The target is a bacterial DUF664 domain-containing protein: MTVADLRDQLQYNRWANHCILDCAAQLDAEQLSRDLSGSFPSIRDTLVHIAWAEWLWLERWQGGSPQETWDPAEFPTLKLLRERLAAVEEAQQRFVQGLEEGAGDERIRYRNLQGEEWGYRLREMILHMVVHSAYHRGQATTMLRQLGMVPPVTDYLVYRDAVAGYHESE

The starting binder is a nanobody (VHH): DVQLQASGGGSVQAGGSLRLSCVASQNISNMQAMGWYRQVPGSQRERVALIFSEYTIYAGSVEGRFTISRDNAKNSIYLQMNNLKPEDSAVYYCRAFKNRNYWGQGTQVTVSS

Modelled complex:
Amino acid sequence: MTVADLRDQLQYNRWANHCILDCAAQLDAEQLSRDLSGSFPSIRDTLVHIAWAEWLWLERWQGGSPQETWDPAEFPTLKLLRERLAAVEEAQQRFVQGLEEGAGDERIRYRNLQGEEWGYRLREMILHMVVHSAYHRGQATTMLRQLGMVPPVTDYLVYRDAVAGYHESE
Amino acid sequence: DVQLQASGGGSVQAGGSLRLSCVASQNISNMQAMGWYRQVPGSQRERVALIFSEYTIYAGSVEGRFTISRDNAKNSIYLQMNNLKPEDSAVYYCRAFKNRNYWGQGTQVTVSS
């Protein structure tokens, strides 16, 4: 994956997150925190996990090893979560815009939450964050349906159609 | 079904400004993308500006001169076009995307030397 490919993956991830958040904005506070028996019990828990993991990986890309988690109770409104995520997304943008060719091949070391040391290529860590967020957006999509919403389609090729603005067939 | 009504086109001398408006028949707050495209006769439509949530994308030829904006309360998007060039002459189309494309009728922009 080139640096241009990594930038596109982050643009996709931002687009997909906002599609889900725009749908979730129709929910009231009870619905956001309702226990739906998911891996993260509520849609709020799931969305907070996505945002926290994106922050965690951003710190790791930069050589950090933060040890804190985010408490879903600190996000009683979707507005607060959007504000925190927007800050993460702005920092992701600045980071990826500053990458030189070949930066994706550099190995970054970090300590996980259990104190264990790991190392991956930067491109693998960026891709992991994108795939991890997509995995949990699948869970969020199911929860949105259970709450009576019609969730958006956030497939990568739908994103390509959204940003391209035309069909190439025909 | 989403209907889009574009307006604000017209004729202007090079270096001038125009502001395009597009009003949607439905709530735009949950569109996956909205934008402006342009077409000259005999060519394909090309993307000029795109907005999703707070993120914007511009064609290289218009970056720094054009600004897309969104007003959810008015169900509208806008294109502020500054320092217009004869090469910007085209029919400008408003677009909304939610799982499929929705296109407006278009508004003519003509920039004279």
């Amino acid at each position: 994956m080139t640096v241009a490919d990594l930038r596109d993956q982050l643009q996709y991830n931002r687009w997909a997150n906002h599609c889900i958040l725009d749908c979730a904005a129709q929910l009231d506070a009870e619905q956001l925190s309702r226990d739906l028996s998911g891996s993260f019990p509520s849609i709020r828990d799931t969305l907070v996990h996505i945002a926290w993991a994106e922050w965690l990986w951003l710190e790791r890309w930069q050589g950090g090893s933060p040890q804190e988690t985010w408490d879903p109770a600190e996000f009683p409104t979707l507005k607060l979560l959007r504000e925190r995520l927007a800050a993460v997304e702005e920092a992701q943008q600045r980071f990826v815009q500053g990458l030189e060719e070949g930066a994706g091949d550099e190995r970054i070391r970090y300590r996980n939450l259990q104190g264990e040391e790991w190392g991956y290529r930067l491109r693998e860590m960026i891709l992991h964050m994108v795939v991890h967020s997509a995995y949990h957006r699948g869970q969020a999509t199911t929860m949105l349906r259970q709450l009576g919403m019609v969730p958006p389609v956030t497939d990568y090729l739908v994103y390509r159609d959204a940003v391209a603005g035309y069909h190439e067939s025909e | 079904d989403v209907q889009l009504q574009a307006s604000g086109g017209g004729s202007v001398q090079a270096g001038g400004s125009l502001r395009l408006s597009c009003v949607a028949s439905q709530n735009i707050s949950n569109m996956q993308a909205m934008g402006w495209y342009r077409q000259v006769p005999g060519s394909q439509r090309e993307r000029v500006a795109l907005i999703f949530s707070e993120y914007t994308i511009y064609a290289g030829s218009v970056e720094g001169r054009f600004t897309i904006s969104r007003d959810n309360a008015k169900n509208s998007i806008y294109l502020q076009m500054n320092n217009l060039k004869p090469e910007d002459s085209a029919v400008y189309y408003c677009r909304a995307f939610k799982n499929r494309n929705y296109w407006g009728q278009g508004t003519q922009v003509t920039v004279s030397s």

The site spans a helix carrying target Trp15 and His18 and the C-terminal stretch from about Val150 onward. Initially, binder Gln32 and CDR2 meet the helix, while CDR3 and part of the framework meet the C-terminal stretch. Numbering is sequential along each chain, not by an antibody scheme. Every structure and binding outcome here is computed, and none is measured. Each variant is compared with the template, the best design so far, and all swaps are in the binder.

The first variant changes lysine 98 to arginine in CDR3, where the lysine has no steady target contact. It ranks higher and becomes the template. Arg98 hydrogen bonds to the backbone of target Val150 and packs on Pro152, while binder Gln32 and Asn99 gain packing on the same loop. Arginine's broad, donor-rich tip probably suits the exposed backbone there.

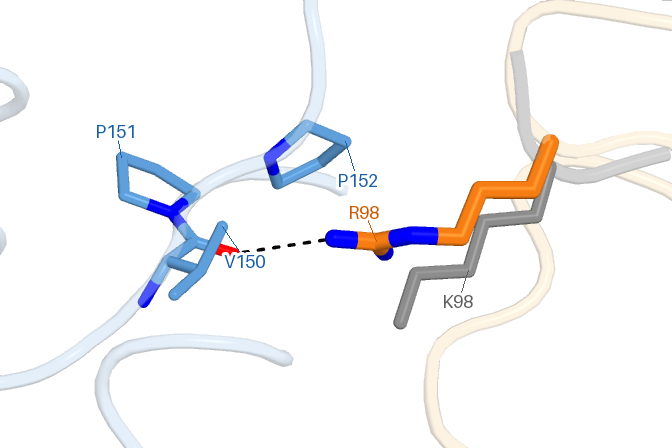
Lysine 98 to arginine beside target Val150, Pro151 and Pro152, with the old side chain gray, the new one orange and target residues blue. Dashes in these pictures mark polar contacts in a single prediction; the text goes by what most predictions agree on, which may be fewer bonds.

Next comes serine 53 to lysine in CDR2, replacing a residue that hydrogen bonds to and packs on target His18. This is expected to reduce affinity sharply, and no reliable binding pose emerges. A long side chain may not fit where the small serine sits.

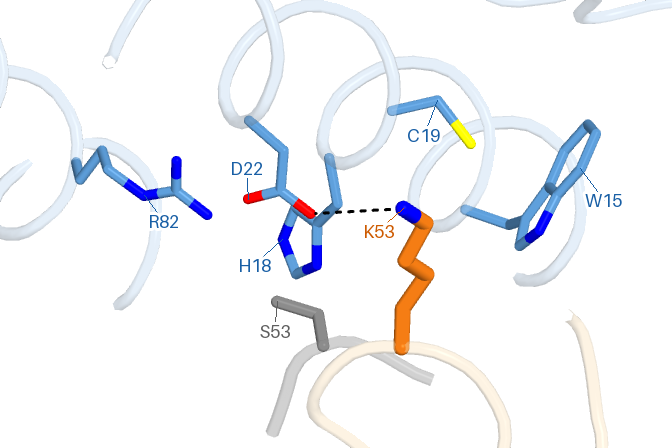
Serine 53 to lysine near target Trp15, His18, Cys19 and Asp22.

Swapping asparagine 99 to glycine removes a CDR3 side chain from a residue that touches target Val153 and hydrogen bonds to its backbone. The ranking is about level, so the template stays. Gly99 makes no steady contact and binder Trp103 leaves target Tyr166, suggesting that these contacts contribute little.

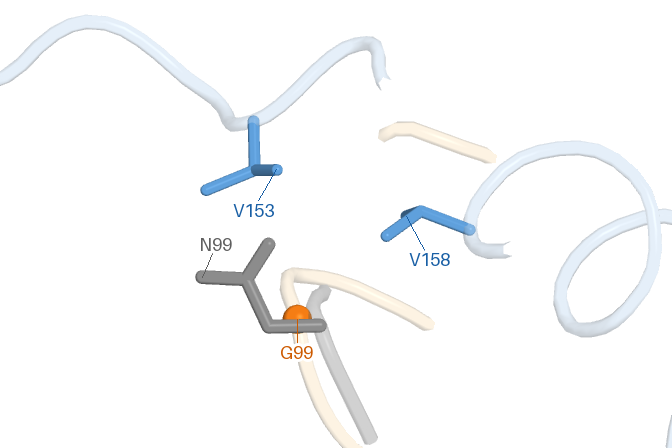
Asparagine 99 to glycine near target Val153 and Val158.

Another variant pairs phenylalanine 52 to methionine with phenylalanine 97 to tryptophan. Phe52 rests on target Trp15, and Phe97 on Val158, Asp161 and Ala162. The pair ranks far lower, without a trustworthy pose. Tryptophan may be too bulky for its patch, but either swap could be responsible.

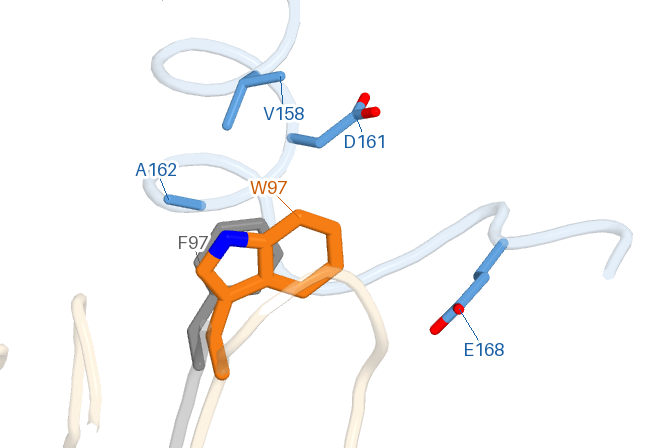
Phenylalanine 97 to tryptophan near target Val158, Asp161 and Ala162.

Serine 29 to threonine in CDR1 comes with glutamate 54 to isoleucine in CDR2. The serine only grazes target Asp22, and the glutamate has no steady partner. Together they are expected to enhance affinity, and both are kept. Thr29 still grazes Asp22, Ile54 just brushes target Ala86, and binder Trp103 loses Tyr166. These contacts do not explain the gain.

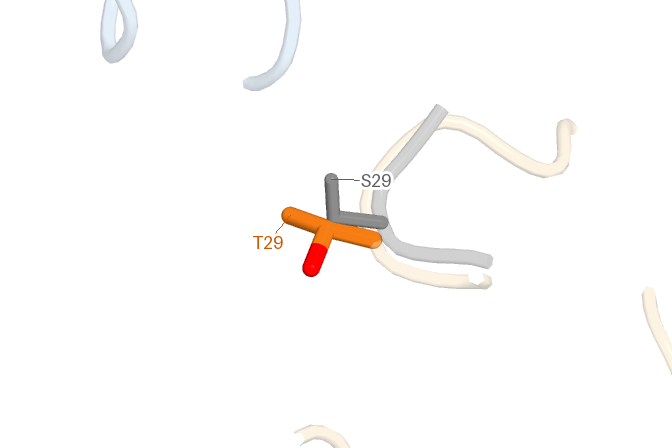
Serine 29 to threonine, with no target residue near enough to draw.

Serine 53 to lysine is then combined with tyrosine 55 to phenylalanine. Ser53 still holds target His18, while Tyr55 lies against Arg14, His18 and Glu89 and hydrogen bonds to Glu89. This variant ranks far below the template and cannot be placed with confidence. Both swaps remove a bonding hydroxyl, though the lysine alone was enough for such a drop earlier.

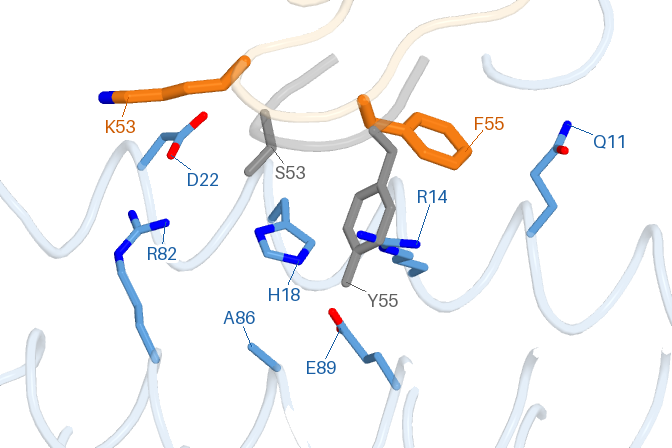
Tyrosine 55 to phenylalanine and serine 53 to lysine near target Arg14, His18, Asp22 and Glu89.

In CDR3, phenylalanine 97 to leucine accompanies arginine 98 to tyrosine. Phe97 covers target Val158, Asp161 and Ala162, and Arg98 bonds to the Val150 backbone. The result ranks lower. Tyr98 keeps that bond and packs on Pro152, but Leu97 reaches only Ala162. The pose shifts, with binder Asn99 gaining loop contacts and Arg95 losing its bond to the Asp161 backbone. Poorer coverage by leucine is a plausible cause, though it is not tested alone.

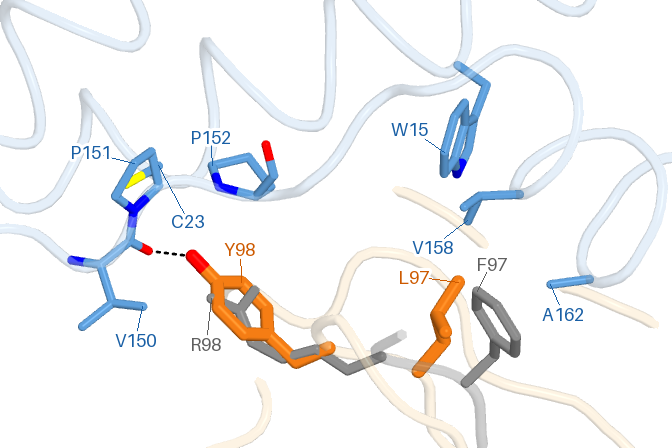
Phenylalanine 97 to leucine and arginine 98 to tyrosine near target Val150, Pro152, Val158 and Ala162.

Leucine 50 to tyrosine alters a CDR2 residue resting on target Val163, while phenylalanine 97 to tryptophan again alters the contact with Val158, Asp161 and Ala162. Predicted affinity falls steeply, and no dependable pose is found. Both swaps add bulk against one helix, which may lack room for it.

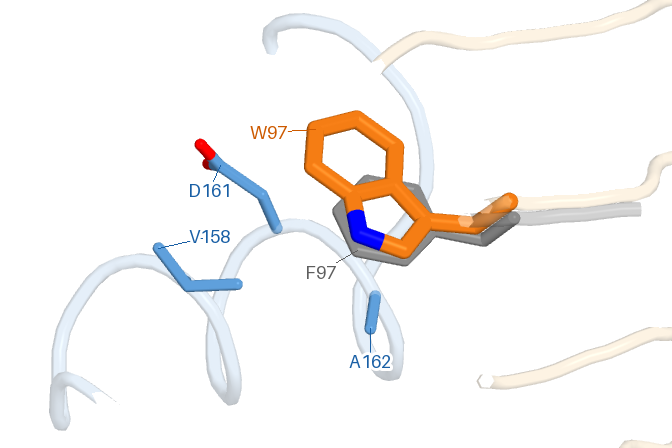
Phenylalanine 97 to tryptophan beside target Val158, Asp161 and Ala162.

Three swaps follow together: asparagine 30 to methionine, serine 53 to lysine and isoleucine 57 to leucine. Asn30 skims target Asp22, Cys23 and Gln26, Ser53 bonds to His18, and Ile57 skims Gln11 and Val163. The combination ranks much lower, with its placement uncertain. Given the earlier results, Lys53 is the likeliest cause.

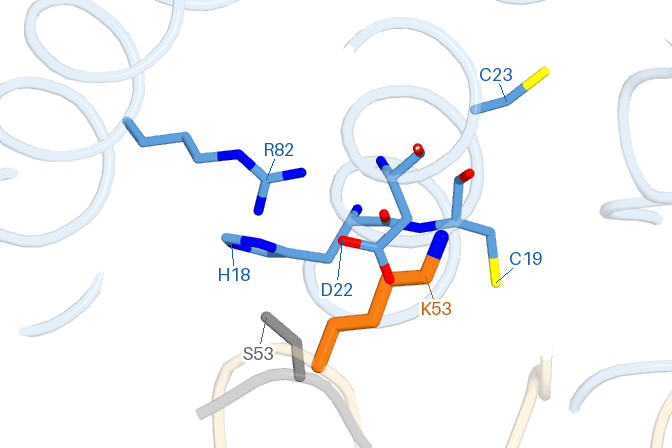
Serine 53 to lysine, overlaid on the template's pose, near target His18, Cys19, Asp22 and Cys23.

A different trio is asparagine 30 to isoleucine, isoleucine 54 to lysine and phenylalanine 97 to proline. The first two old residues lightly touch the target, around Asp22 and at Ala86 respectively, while Phe97 sits on its usual patch. A large reduction in affinity is expected, and no convincing pose forms. Proline would remove the aromatic contact and constrain CDR3, but the other swaps may contribute.

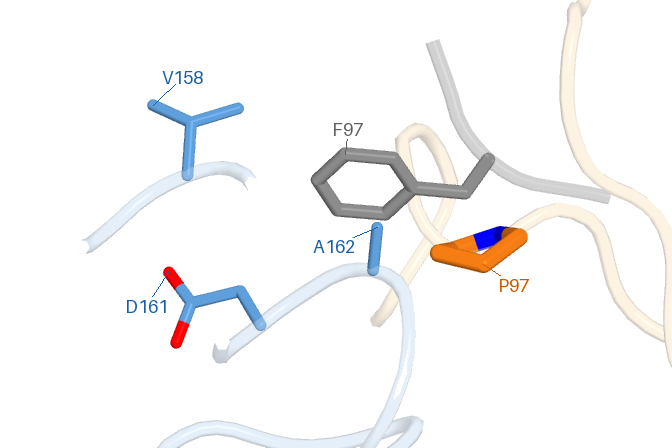
Phenylalanine 97 to proline, overlaid on the template's pose, near target Val158, Asp161 and Ala162.

Serine 53 to lysine is now tried alone on the template carrying Thr29 and Ile54, where the serine still bonds to target His18. It ranks far lower, again with no reliable pose. Those two swaps apparently do nothing to accommodate lysine.

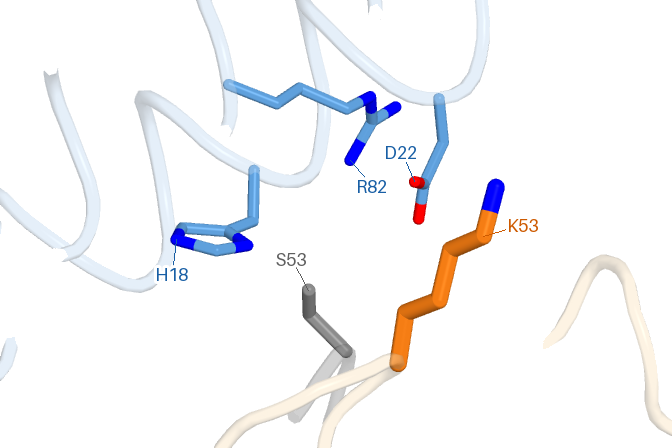
Serine 53 to lysine near target His18, Asp22 and Arg82.

The next variant combines asparagine 30 to methionine, phenylalanine 52 to proline and tyrosine 55 to phenylalanine. Beforehand, Asn30 skims the target around Asp22, Phe52 packs on Trp15, and Tyr55 contacts Arg14, His18 and Glu89. It ranks higher and takes over as the template. Met30 packs on Asp22 and Cys23, Pro52 on Val163, and Phe55 on Gln11, Arg14 and Trp15. Binder Ser53 releases His18, while framework Tyr37 and Gln39 gain hydrogen bonds to the target's Ala164 backbone and Ser169. CDR2 seems to settle differently, though no single swap can take the credit.

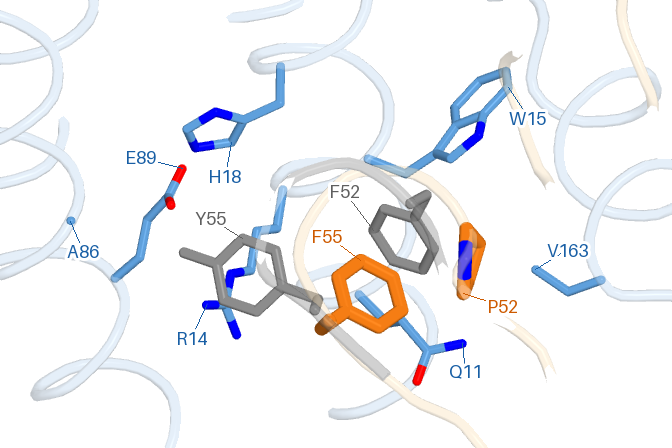
Tyrosine 55 to phenylalanine and phenylalanine 52 to proline near target Gln11, Arg14, Trp15 and Val163.

Threonine 29 to valine and isoleucine 57 to leucine replace residues that graze target Asp22 and pack on Val163, respectively. Predicted affinity is essentially unchanged, and neither is kept. The contacts persist, as might be expected from side chains of similar size.

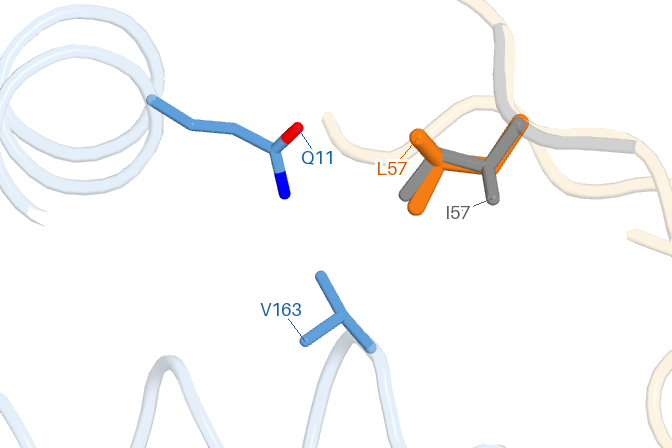
Isoleucine 57 to leucine near target Gln11 and Val163.

Serine 53 to lysine returns on this template, where the serine packs on target Trp15. The variant ranks far higher and becomes the template. Lys53 lies along Trp15, His18 and Cys19 and forms a salt bridge with Asp22. Among other adjustments, binder Asn99 bonds to the Val153 backbone and Asn101 to His167, while Phe55 leaves Arg14.

The rearranged CDR2 probably gives lysine a path to Asp22, and there is no longer a serine bond to His18 to sacrifice. Met30 and Phe55 each accompanied Lys53 earlier without rescuing it, which points to Pro52 or the three swaps acting together.

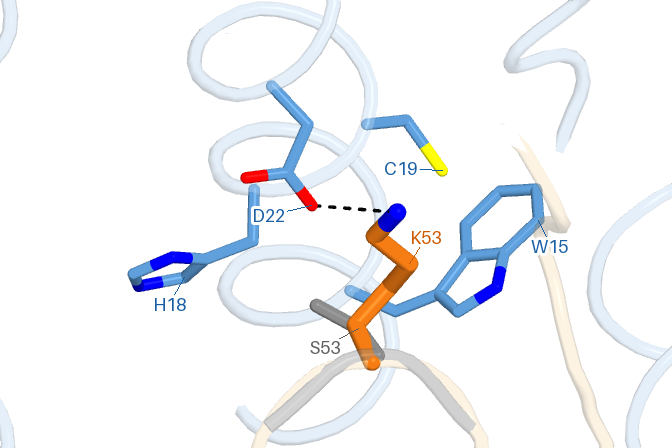
Serine 53 to lysine beside target Trp15, His18, Cys19 and Asp22.

Leucine 50 to glutamate, phenylalanine 55 to leucine and asparagine 99 to phenylalanine alter residues touching target Val163, Gln11 and Val153, respectively. They are expected to reduce affinity greatly. Leu55 and Phe99 both find packing partners, but Glu50 only brushes Ala162 and Gly165, and binder Gln32 loses its backbone bond to Trp15 and its packing on Cys19 and Pro152. Putting a charge beside nonpolar Val163 may be the main cost, though the swaps are not separated.

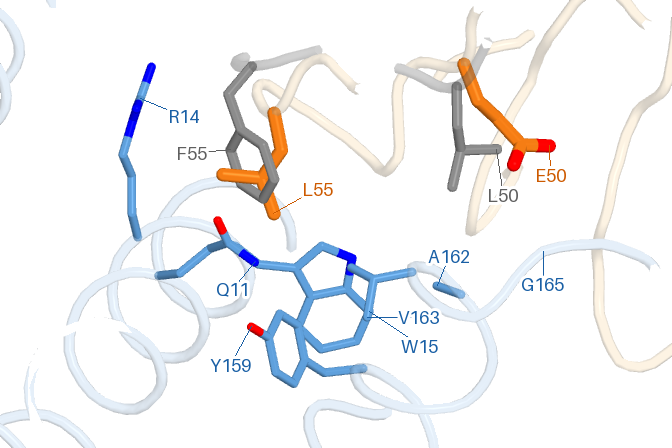
Phenylalanine 55 to leucine and leucine 50 to glutamate near target Gln11, Trp15, Ala162 and Val163.

The best design overall carries Thr29, Met30, Pro52, Lys53, Ile54, Phe55 and Arg98, ranks far above the start and has a confidently predicted interface: DVQLQASGGGSVQAGGSLRLSCVASQNITMMQAMGWYRQVPGSQRERVALIPKIFTIYAGSVEGRFTISRDNAKNSIYLQMNNLKPEDSAVYYCRAFRNRNYWGQGTQVTVSS

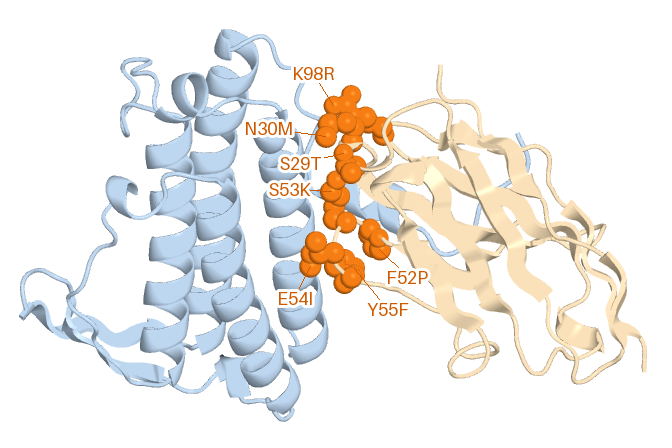
The final complex, with the target pale blue, the binder pale orange and side chains that differ from the start as orange spheres.

For this target, the predictions favor a binder that holds both the Trp15 helix and the C-terminal stretch. On the helix, Gln32 provides packing and a backbone hydrogen bond, and Lys53 supplies a long, positive side chain for target Asp22, but only in the setting of Met30, Pro52 and Phe55. On the C-terminal side, they favor nonpolar Leu50, Pro52 and Ile57 around target Val163, phenylalanine at 97 over Val158 and Ala162, and arginines at 47, 95 and 98 bonding to the target backbone. Binder positions 29 and 57 tolerate conservative swaps, and 99 tolerates glycine. Avoid lysine at 53 in the original CDR2 setting, and be wary of charge or extra bulk at 50 and of replacing Phe97, since every variant with such a change ranks lower, though always alongside other swaps.